# Nanobody substitutions against a QdtA cupin domain protein

The target is a sugar 3,4-ketoisomerase QdtA cupin domain-containing protein from an unclassified Nonlabens.

Target sequence: MIKPRLINGGIARDHRGSITFNNDLDLTAVKRMYCVHNENTDLRRGWQGHRIEQRWFTAIQGSFKVDLVHLDSFDVKMDYHSSFVLTGDISQTLWIPAGYVSCIKANTLENKLLIFADYKMGEIEDEYRFDLGHFNLF

Starting nanobody, numbered sequentially along the chain: QVQLQESGGGLVQAGGSLRLSCAASGNDLSDFVFGWYRQAPGKEREFVAGIGWEGTYYADSVKGRFTISRDNAKNTVYLQMNSLKPEDTAVYYCAARDLRAGTDYWGQGTQVTVSS

This is the structural model for those sequences.
Amino acid sequence: MIKPRLINGGIARDHRGSITFNNDLDLTAVKRMYCVHNENTDLRRGWQGHRIEQRWFTAIQGSFKVDLVHLDSFDVKMDYHSSFVLTGDISQTLWIPAGYVSCIKANTLENKLLIFADYKMGEIEDEYRFDLGHFNLF
Amino acid sequence: QVQLQESGGGLVQAGGSLRLSCAASGNDLSDFVFGWYRQAPGKEREFVAGIGWEGTYYADSVKGRFTISRDNAKNTVYLQMNSLKPEDTAVYYCAARDLRAGTDYWGQGTQVTVSS
């Protein structure tokens, strides 16, 4: 089972402001981009994910909690559930391999989560969805 | 709708072996994952083993002793249980998850009793 991981970058600062960068992030496979905004901190988006498609999540404003469950999972307490906090205050991208569903919750009222994916919309039938309560995590 | 039927349970002496079977009825089970759970009297149901798209998975208490496998031609999932211990005594349940529908299915269970 390939595990999700954080890919860390950096921030360069001077009198003009800052440049947030991530030189270890490889974008060669990316074919799609979109941005998520949650209207409030009570909303959850999920469970939604893919068997074939991989994704990259970067908080560019505010903070998000991202929960991940592997589609092979019957017991989320058996290392099949991962949880990450992403913030726009640092350069970090969460790489999500194929085989995961995600649940996204904003921690701040101002929030934007930038998402890359390696398939175009509708290119393959690869959408998997579960009710928020399905895995008994919330 | 999918139905799951377990078989192969029974009484066995400690150190012995049993093979459980789970026959799954239905068409197109290619997007299903399967697992075995067990429940001892007075305890909560616990995960034993799973077989999914990327591999097989085991609870620590059975790792190295139990093997899950799947025969797609027969729509059957097996649990080979070796080196059985009295603490393995439980009702064993087959479970399936339809990944497309997000729905779980459960068998009725089969009793496994391991005597000293």

Each effect rests on a model's assessment of a predicted interface, so structures and outcomes alike are computed, not measured.

## Step 1: G102N

G102N, in CDR3, gives a poorer predicted binder than the starting design, which remains the template. The binder's Gly102 hydrogen-bonds through its backbone to target His134. Asn102 also bonds to His134 and adds packing on target Phe130, but its neighbours shift. Binder Arg97 trades its His134 bond for one to the backbone of target Phe74, while framework Tyr37 and Phe47 lose a bond to that backbone and contact with target Asp75, respectively. Accommodating the amide may cost more than it returns.

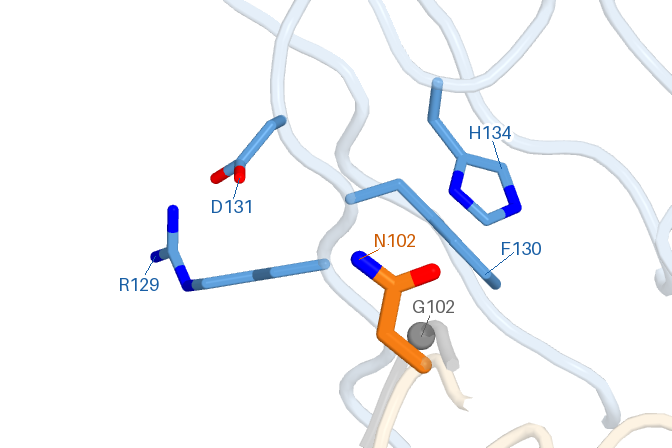
G102N beside target Arg129, Phe130, Asp131 and His134, with the old residue in gray, the new in orange and the target in blue. Here and below, any dashes link polar atoms that lie close in one sampled model; some don't hold up in repeat predictions, and the text doesn't count them.

## Step 2: G102L

With G102L, the nanobody is a far poorer predicted binder, and the template is unchanged. Where glycine lies against target His134, leucine leaves the complex without a reliable docking arrangement. Taken with the asparagine result, this suggests too little room for a side chain of that size, polar or not.

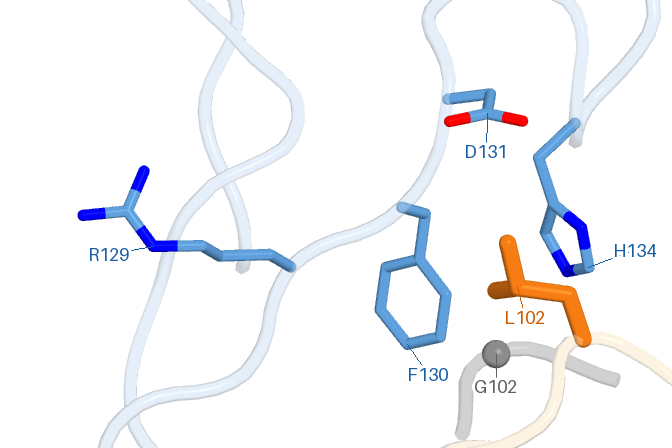
G102L with target Arg129, Phe130, Asp131 and His134.

## Step 3: A96V

The CDR3 substitution A96V makes an about equally good predicted binder and is not kept. Both alanine and valine only graze target Phe74, so the added methyl groups find little to bury. Elsewhere, binder Val33 gains contact with target Asp72, and binder Arg97 loses its bond to target His134.

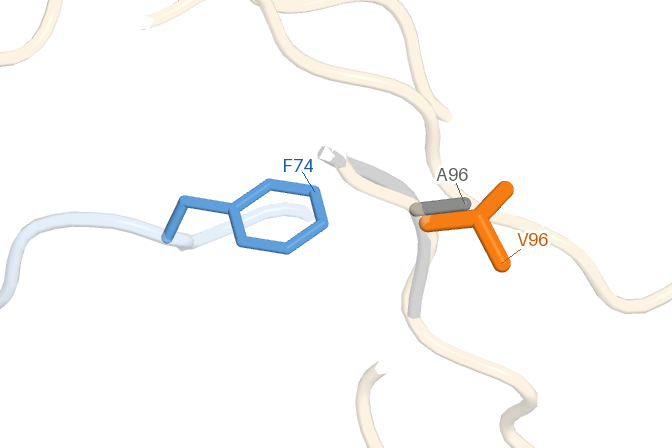
A96V near target Phe74.

## Step 4: G52K

G52K, in CDR2, yields a much poorer predicted binder and is dropped. Binder Gly52 sits at the edge of contact with target Asp72. A lysine could in principle pair with that acid, yet the variant has no dependable placement on the target. The long side chain probably crowds a close approach, or the loop may need glycine's backbone freedom.

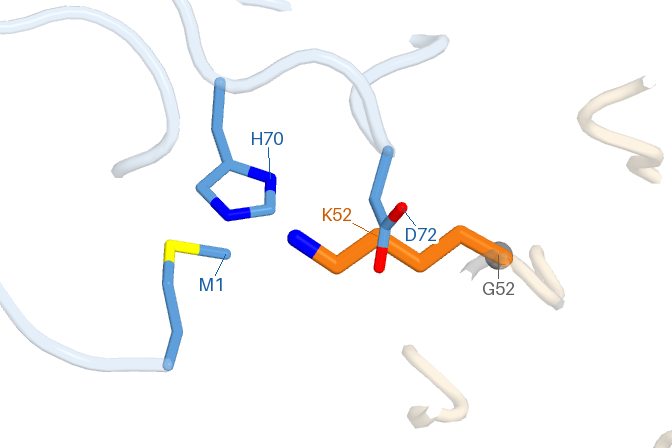
G52K laid onto the earlier design's pose, with target Met1, His70 and Asp72.

## Step 5: V33P, W53I and Y57K

Together, V33P in CDR1 and W53I and Y57K in CDR2 produce a better predicted binder, which becomes the template. Pro33 keeps the valine's packing on target Phe74 and adds Asp72. Ile53 retains the tryptophan's contact with target Arg51 and its backbone bond to Asp72, and also reaches Leu71 and Gly99. Lys57 gives up the tyrosine's bond to Asp72 and its packing, only brushing target Met1 and Tyr80.

Around them, binder Glu54 gains contact with target Met1 and a bond to the Ile2 backbone, and binder Arg97 bonds to the backbone of target Leu71. Binder Asp31 loses its salt bridge to target Arg51 and its bond to Tyr128, and binder Phe47 leaves target Asp75. Closer seating on the target's Leu71–Phe74 loop may outweigh these losses, but no single substitution can be credited.

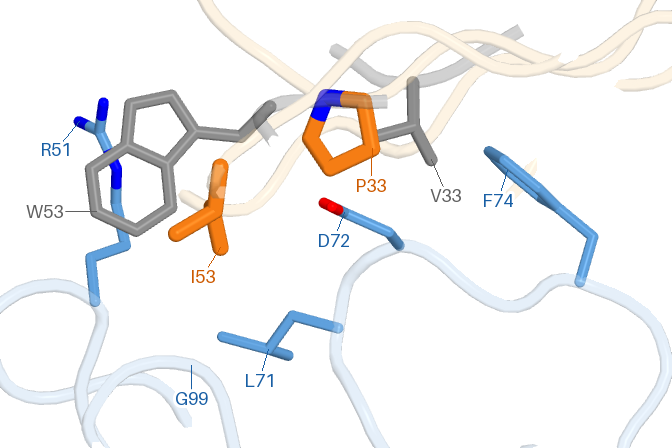
W53I and V33P with target Arg51, Leu71, Asp72, Phe74 and Gly99.

## Step 6: T56I

The T56I variant is a poorer predicted binder, so the step 5 template stands. Neither threonine nor isoleucine at this CDR2 position makes lasting contact with the target, and the contacts do not explain the decline.

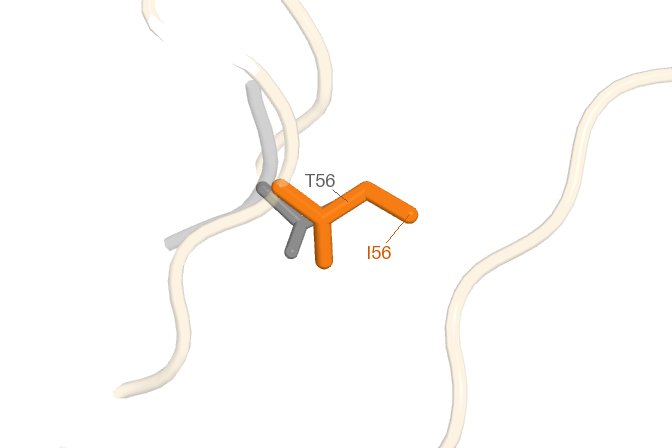
T56I, with no target residue close enough to be drawn.

## Step 7: R97F

R97F turns the template into a far poorer predicted binder and is discarded. In CDR3, Arg97 hydrogen-bonds to the backbone of target Leu71 and Ser73 while packing on Leu71, Phe74 and Phe130. With phenylalanine, the model cannot place the nanobody with confidence. A ring might seem suited to these hydrophobic neighbours, but it cannot donate hydrogen bonds to backbone carbonyls, which is probably a key part of arginine's role.

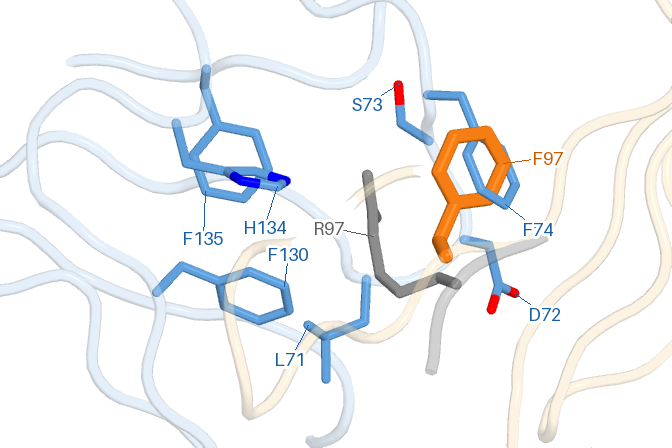
R97F laid onto the earlier design's pose, with target Leu71, Asp72, Ser73, Phe74, Phe130, His134 and Phe135.

## Step 8: E54A

A better predicted binder comes from E54A, and it is the new template. In CDR2, Glu54 packs on target Met1 and His70 and hydrogen-bonds to His70 and the Ile2 backbone. Ala54 sheds all of these, keeping only the bond from its own backbone to target Asp72. Lost contacts alone do not explain a gain. One possibility is that holding a carboxylate near Asp72 costs more in repulsion and lost hydration than its bonds repay.

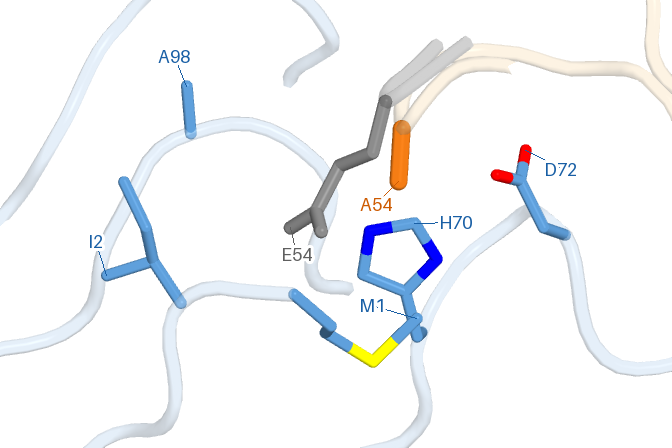
E54A with target Met1, Ile2, His70, Asp72 and Ala98.

## Step 9: G35F, A96P and R97K

Combining G35F in CDR1 with A96P and R97K in CDR3 results in a much poorer predicted binder, and none is carried forward. In the template, Gly35 and Ala96 lie just within reach of target Phe74, and Arg97 bonds to the backbone of target Leu71 and Ser73. The variant has no well-defined binding mode. Phenylalanine could crowd Phe74, proline could distort CDR3, and lysine keeps the charge without arginine's broad array of donors; these effects cannot be separated.

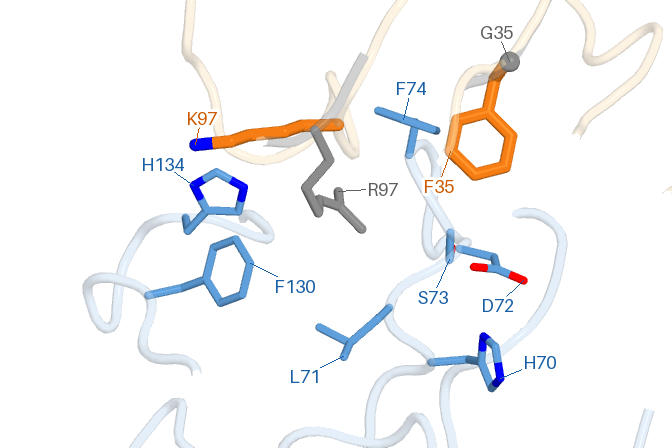
R97K and G35F laid onto the earlier design's pose, with target His70, Leu71, Asp72, Ser73, Phe74, Phe130 and His134.

## Step 10: G102A

G102A makes the nanobody a better predicted binder and joins the template. By now, binder Gly102 only skims target Arg129, Phe130 and His134, whereas Ala102 packs on Phe130. Binder Tyr37 gains a bond to target Asp79 and binder Ala54 contacts target Met1, while binder Lys57 loses the bond and packing it had developed with target Tyr80. A methyl group seems to fill a space too small for asparagine or leucine, although those were tried on an earlier template.

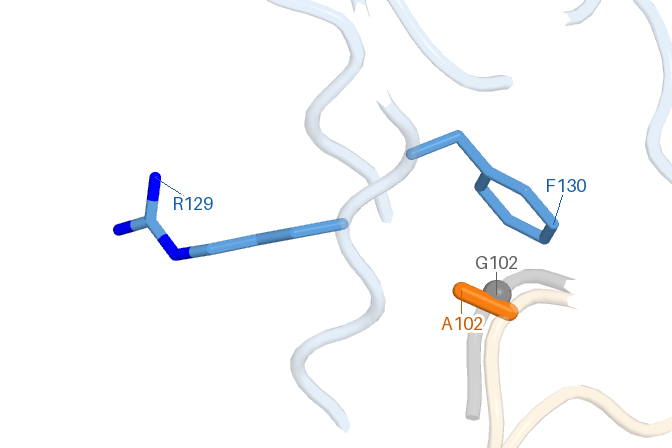
G102A with target Arg129 and Phe130.

## Step 11: R97S

With R97S, the design is a far poorer predicted binder, and the template keeps its arginine. No trustworthy complex emerges. Serine can donate a hydrogen bond, but is probably too short to reach the backbone of target Leu71 and Ser73 or to cover Phe74 and Phe130. Together with R97F, this suggests the position needs both reach and polar donors.

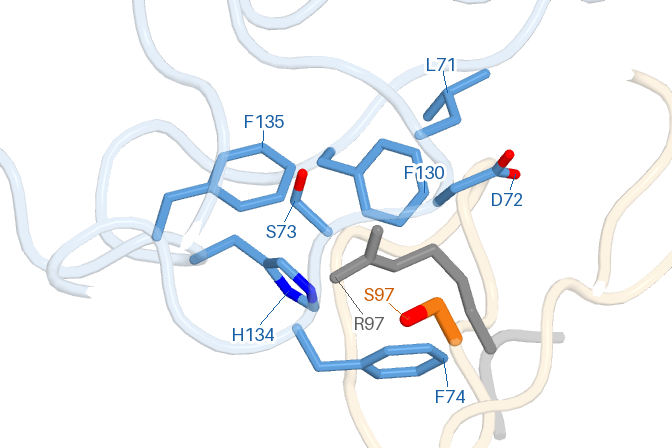
R97S laid onto the earlier design's pose, with target Leu71, Asp72, Ser73, Phe74, Phe130, His134 and Phe135.

## Step 12: F34Y, R97L and A102S

F34Y in CDR1, made with R97L and A102S in CDR3, gives a much poorer predicted binder, and the set is dropped. In the template, Phe34 hardly meets target Phe74, Ala102 rests on target Phe130, and Arg97 contacts both. The variant's position on the target is uncertain. Losing arginine's bonds to the target backbone is a plausible cause, given steps 7 and 11, but the two new hydroxyl groups are not tested separately.

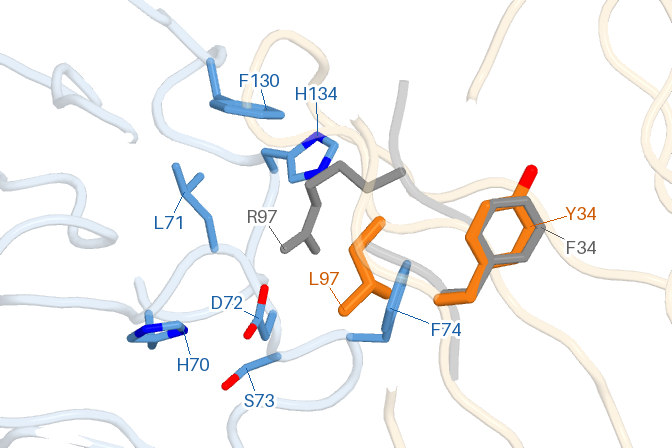
R97L and F34Y laid onto the earlier design's pose, with target His70, Leu71, Asp72, Ser73, Phe74, Phe130 and His134.

## Step 13: A95L

The A95L variant is a far poorer predicted binder, leaving the template as it is. At the base of CDR3, Ala95 packs on target Phe74, yet the larger leucine makes only marginal contact. Binder Pro33, Tyr37 and Ile53 lose their links to target Asp72, Asp79 and Gly99, respectively. In exchange, binder Asp31 regains its salt bridge to target Arg51, and binder Phe47 meets target Phe74 and Met78. Leucine probably takes up space that the Phe74 ring needs, shifting the whole interface.

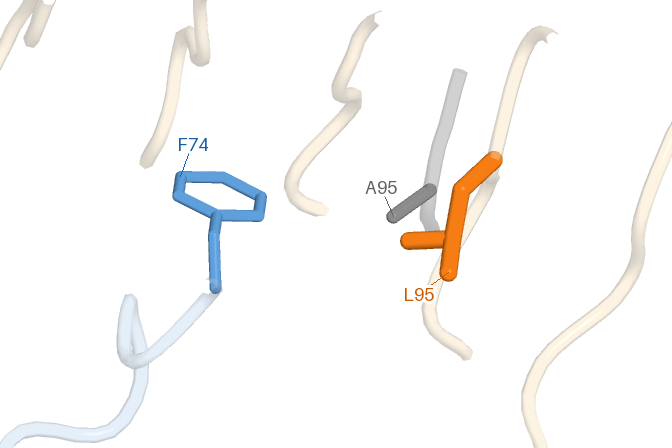
A95L with target Phe74.

## Step 14: P33H

P33H leaves a much poorer predicted binder and is not adopted. Binder Pro33 nestles against target Leu71, Asp72 and Phe74, whereas the histidine variant finds no convincing fit. Since valine and proline both dock here, the bulkier, more polar imidazole probably does not suit so close a contact.

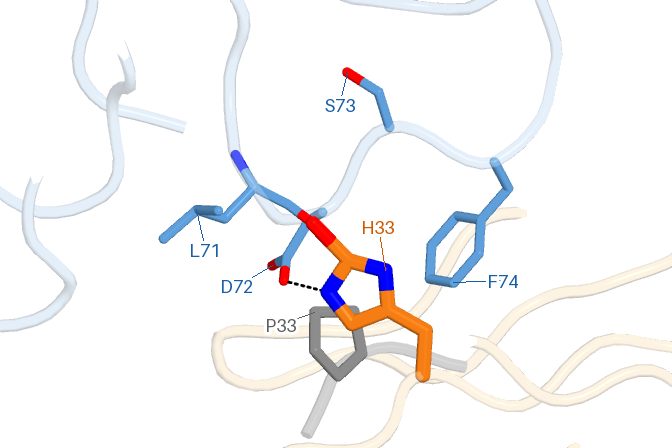
P33H with target Leu71, Asp72, Ser73 and Phe74.

## Step 15: F32D

F32D, in CDR1, is neither a better nor a poorer predicted binder to any clear degree, and the template retains phenylalanine. Binder Phe32 packs on target Arg51, while Asp32 makes no persistent contact despite its complementary charge. The ring's contact therefore appears to contribute little.

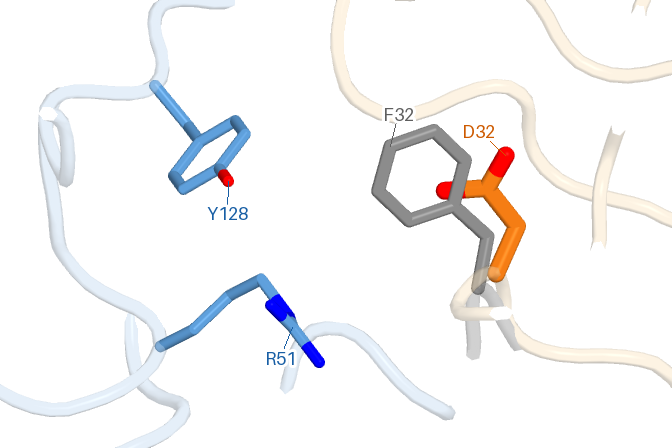
F32D with target Arg51 and Tyr128.

## The resulting design

The best design is the step 10 template, carrying V33P, W53I, E54A, Y57K and G102A. It is a far better predicted binder than the start, and its interface is modelled with confidence.

Final sequence: QVQLQESGGGLVQAGGSLRLSCAASGNDLSDFPFGWYRQAPGKEREFVAGIGIAGTKYADSVKGRFTISRDNAKNTVYLQMNSLKPEDTAVYYCAARDLRAATDYWGQGTQVTVSS

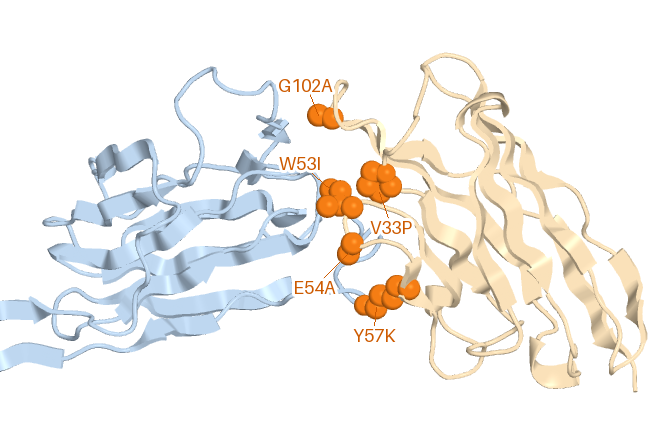
The whole final complex, with the target in pale blue, the binder in pale orange and side chains that differ from the start as orange spheres.

## What this target wants from a binder

The predictions favor a close fit around the target's Leu71–Phe74 loop. Its Phe74 is surrounded by binder Pro33, Tyr37, Ala95, Arg97, Asp104 and Trp106. Arg97 appears central, bonding to the loop's backbone while packing on target Phe74 and Phe130, and every variant lacking it is a far poorer predicted binder.

Compact side chains are favored nearby: alanine at binder position 95, glycine at 52, and alanine at 102 against target Phe130. Alanine is also preferred to glutamate at 54, where the backbone supplies the bond to target Asp72. Pro33 and Ile53 pack on the same loop, though their benefit is seen only jointly with Lys57. At the margins, binder Leu99 covers target Arg51, Leu71 and Tyr128, and binder Tyr37 and Asp104 bond to target Asp79 and His134, respectively, but none of the three is varied.

The predictions argue against replacing Arg97, adding bulk at binder positions 33, 52 or 95, going as large as asparagine at 102, and placing isoleucine at 56. Positions 32 and 96 tolerate aspartate and valine, respectively, without gain. Neither an opposite charge nearby nor an extra hydrogen bond is enough to make a better predicted binder.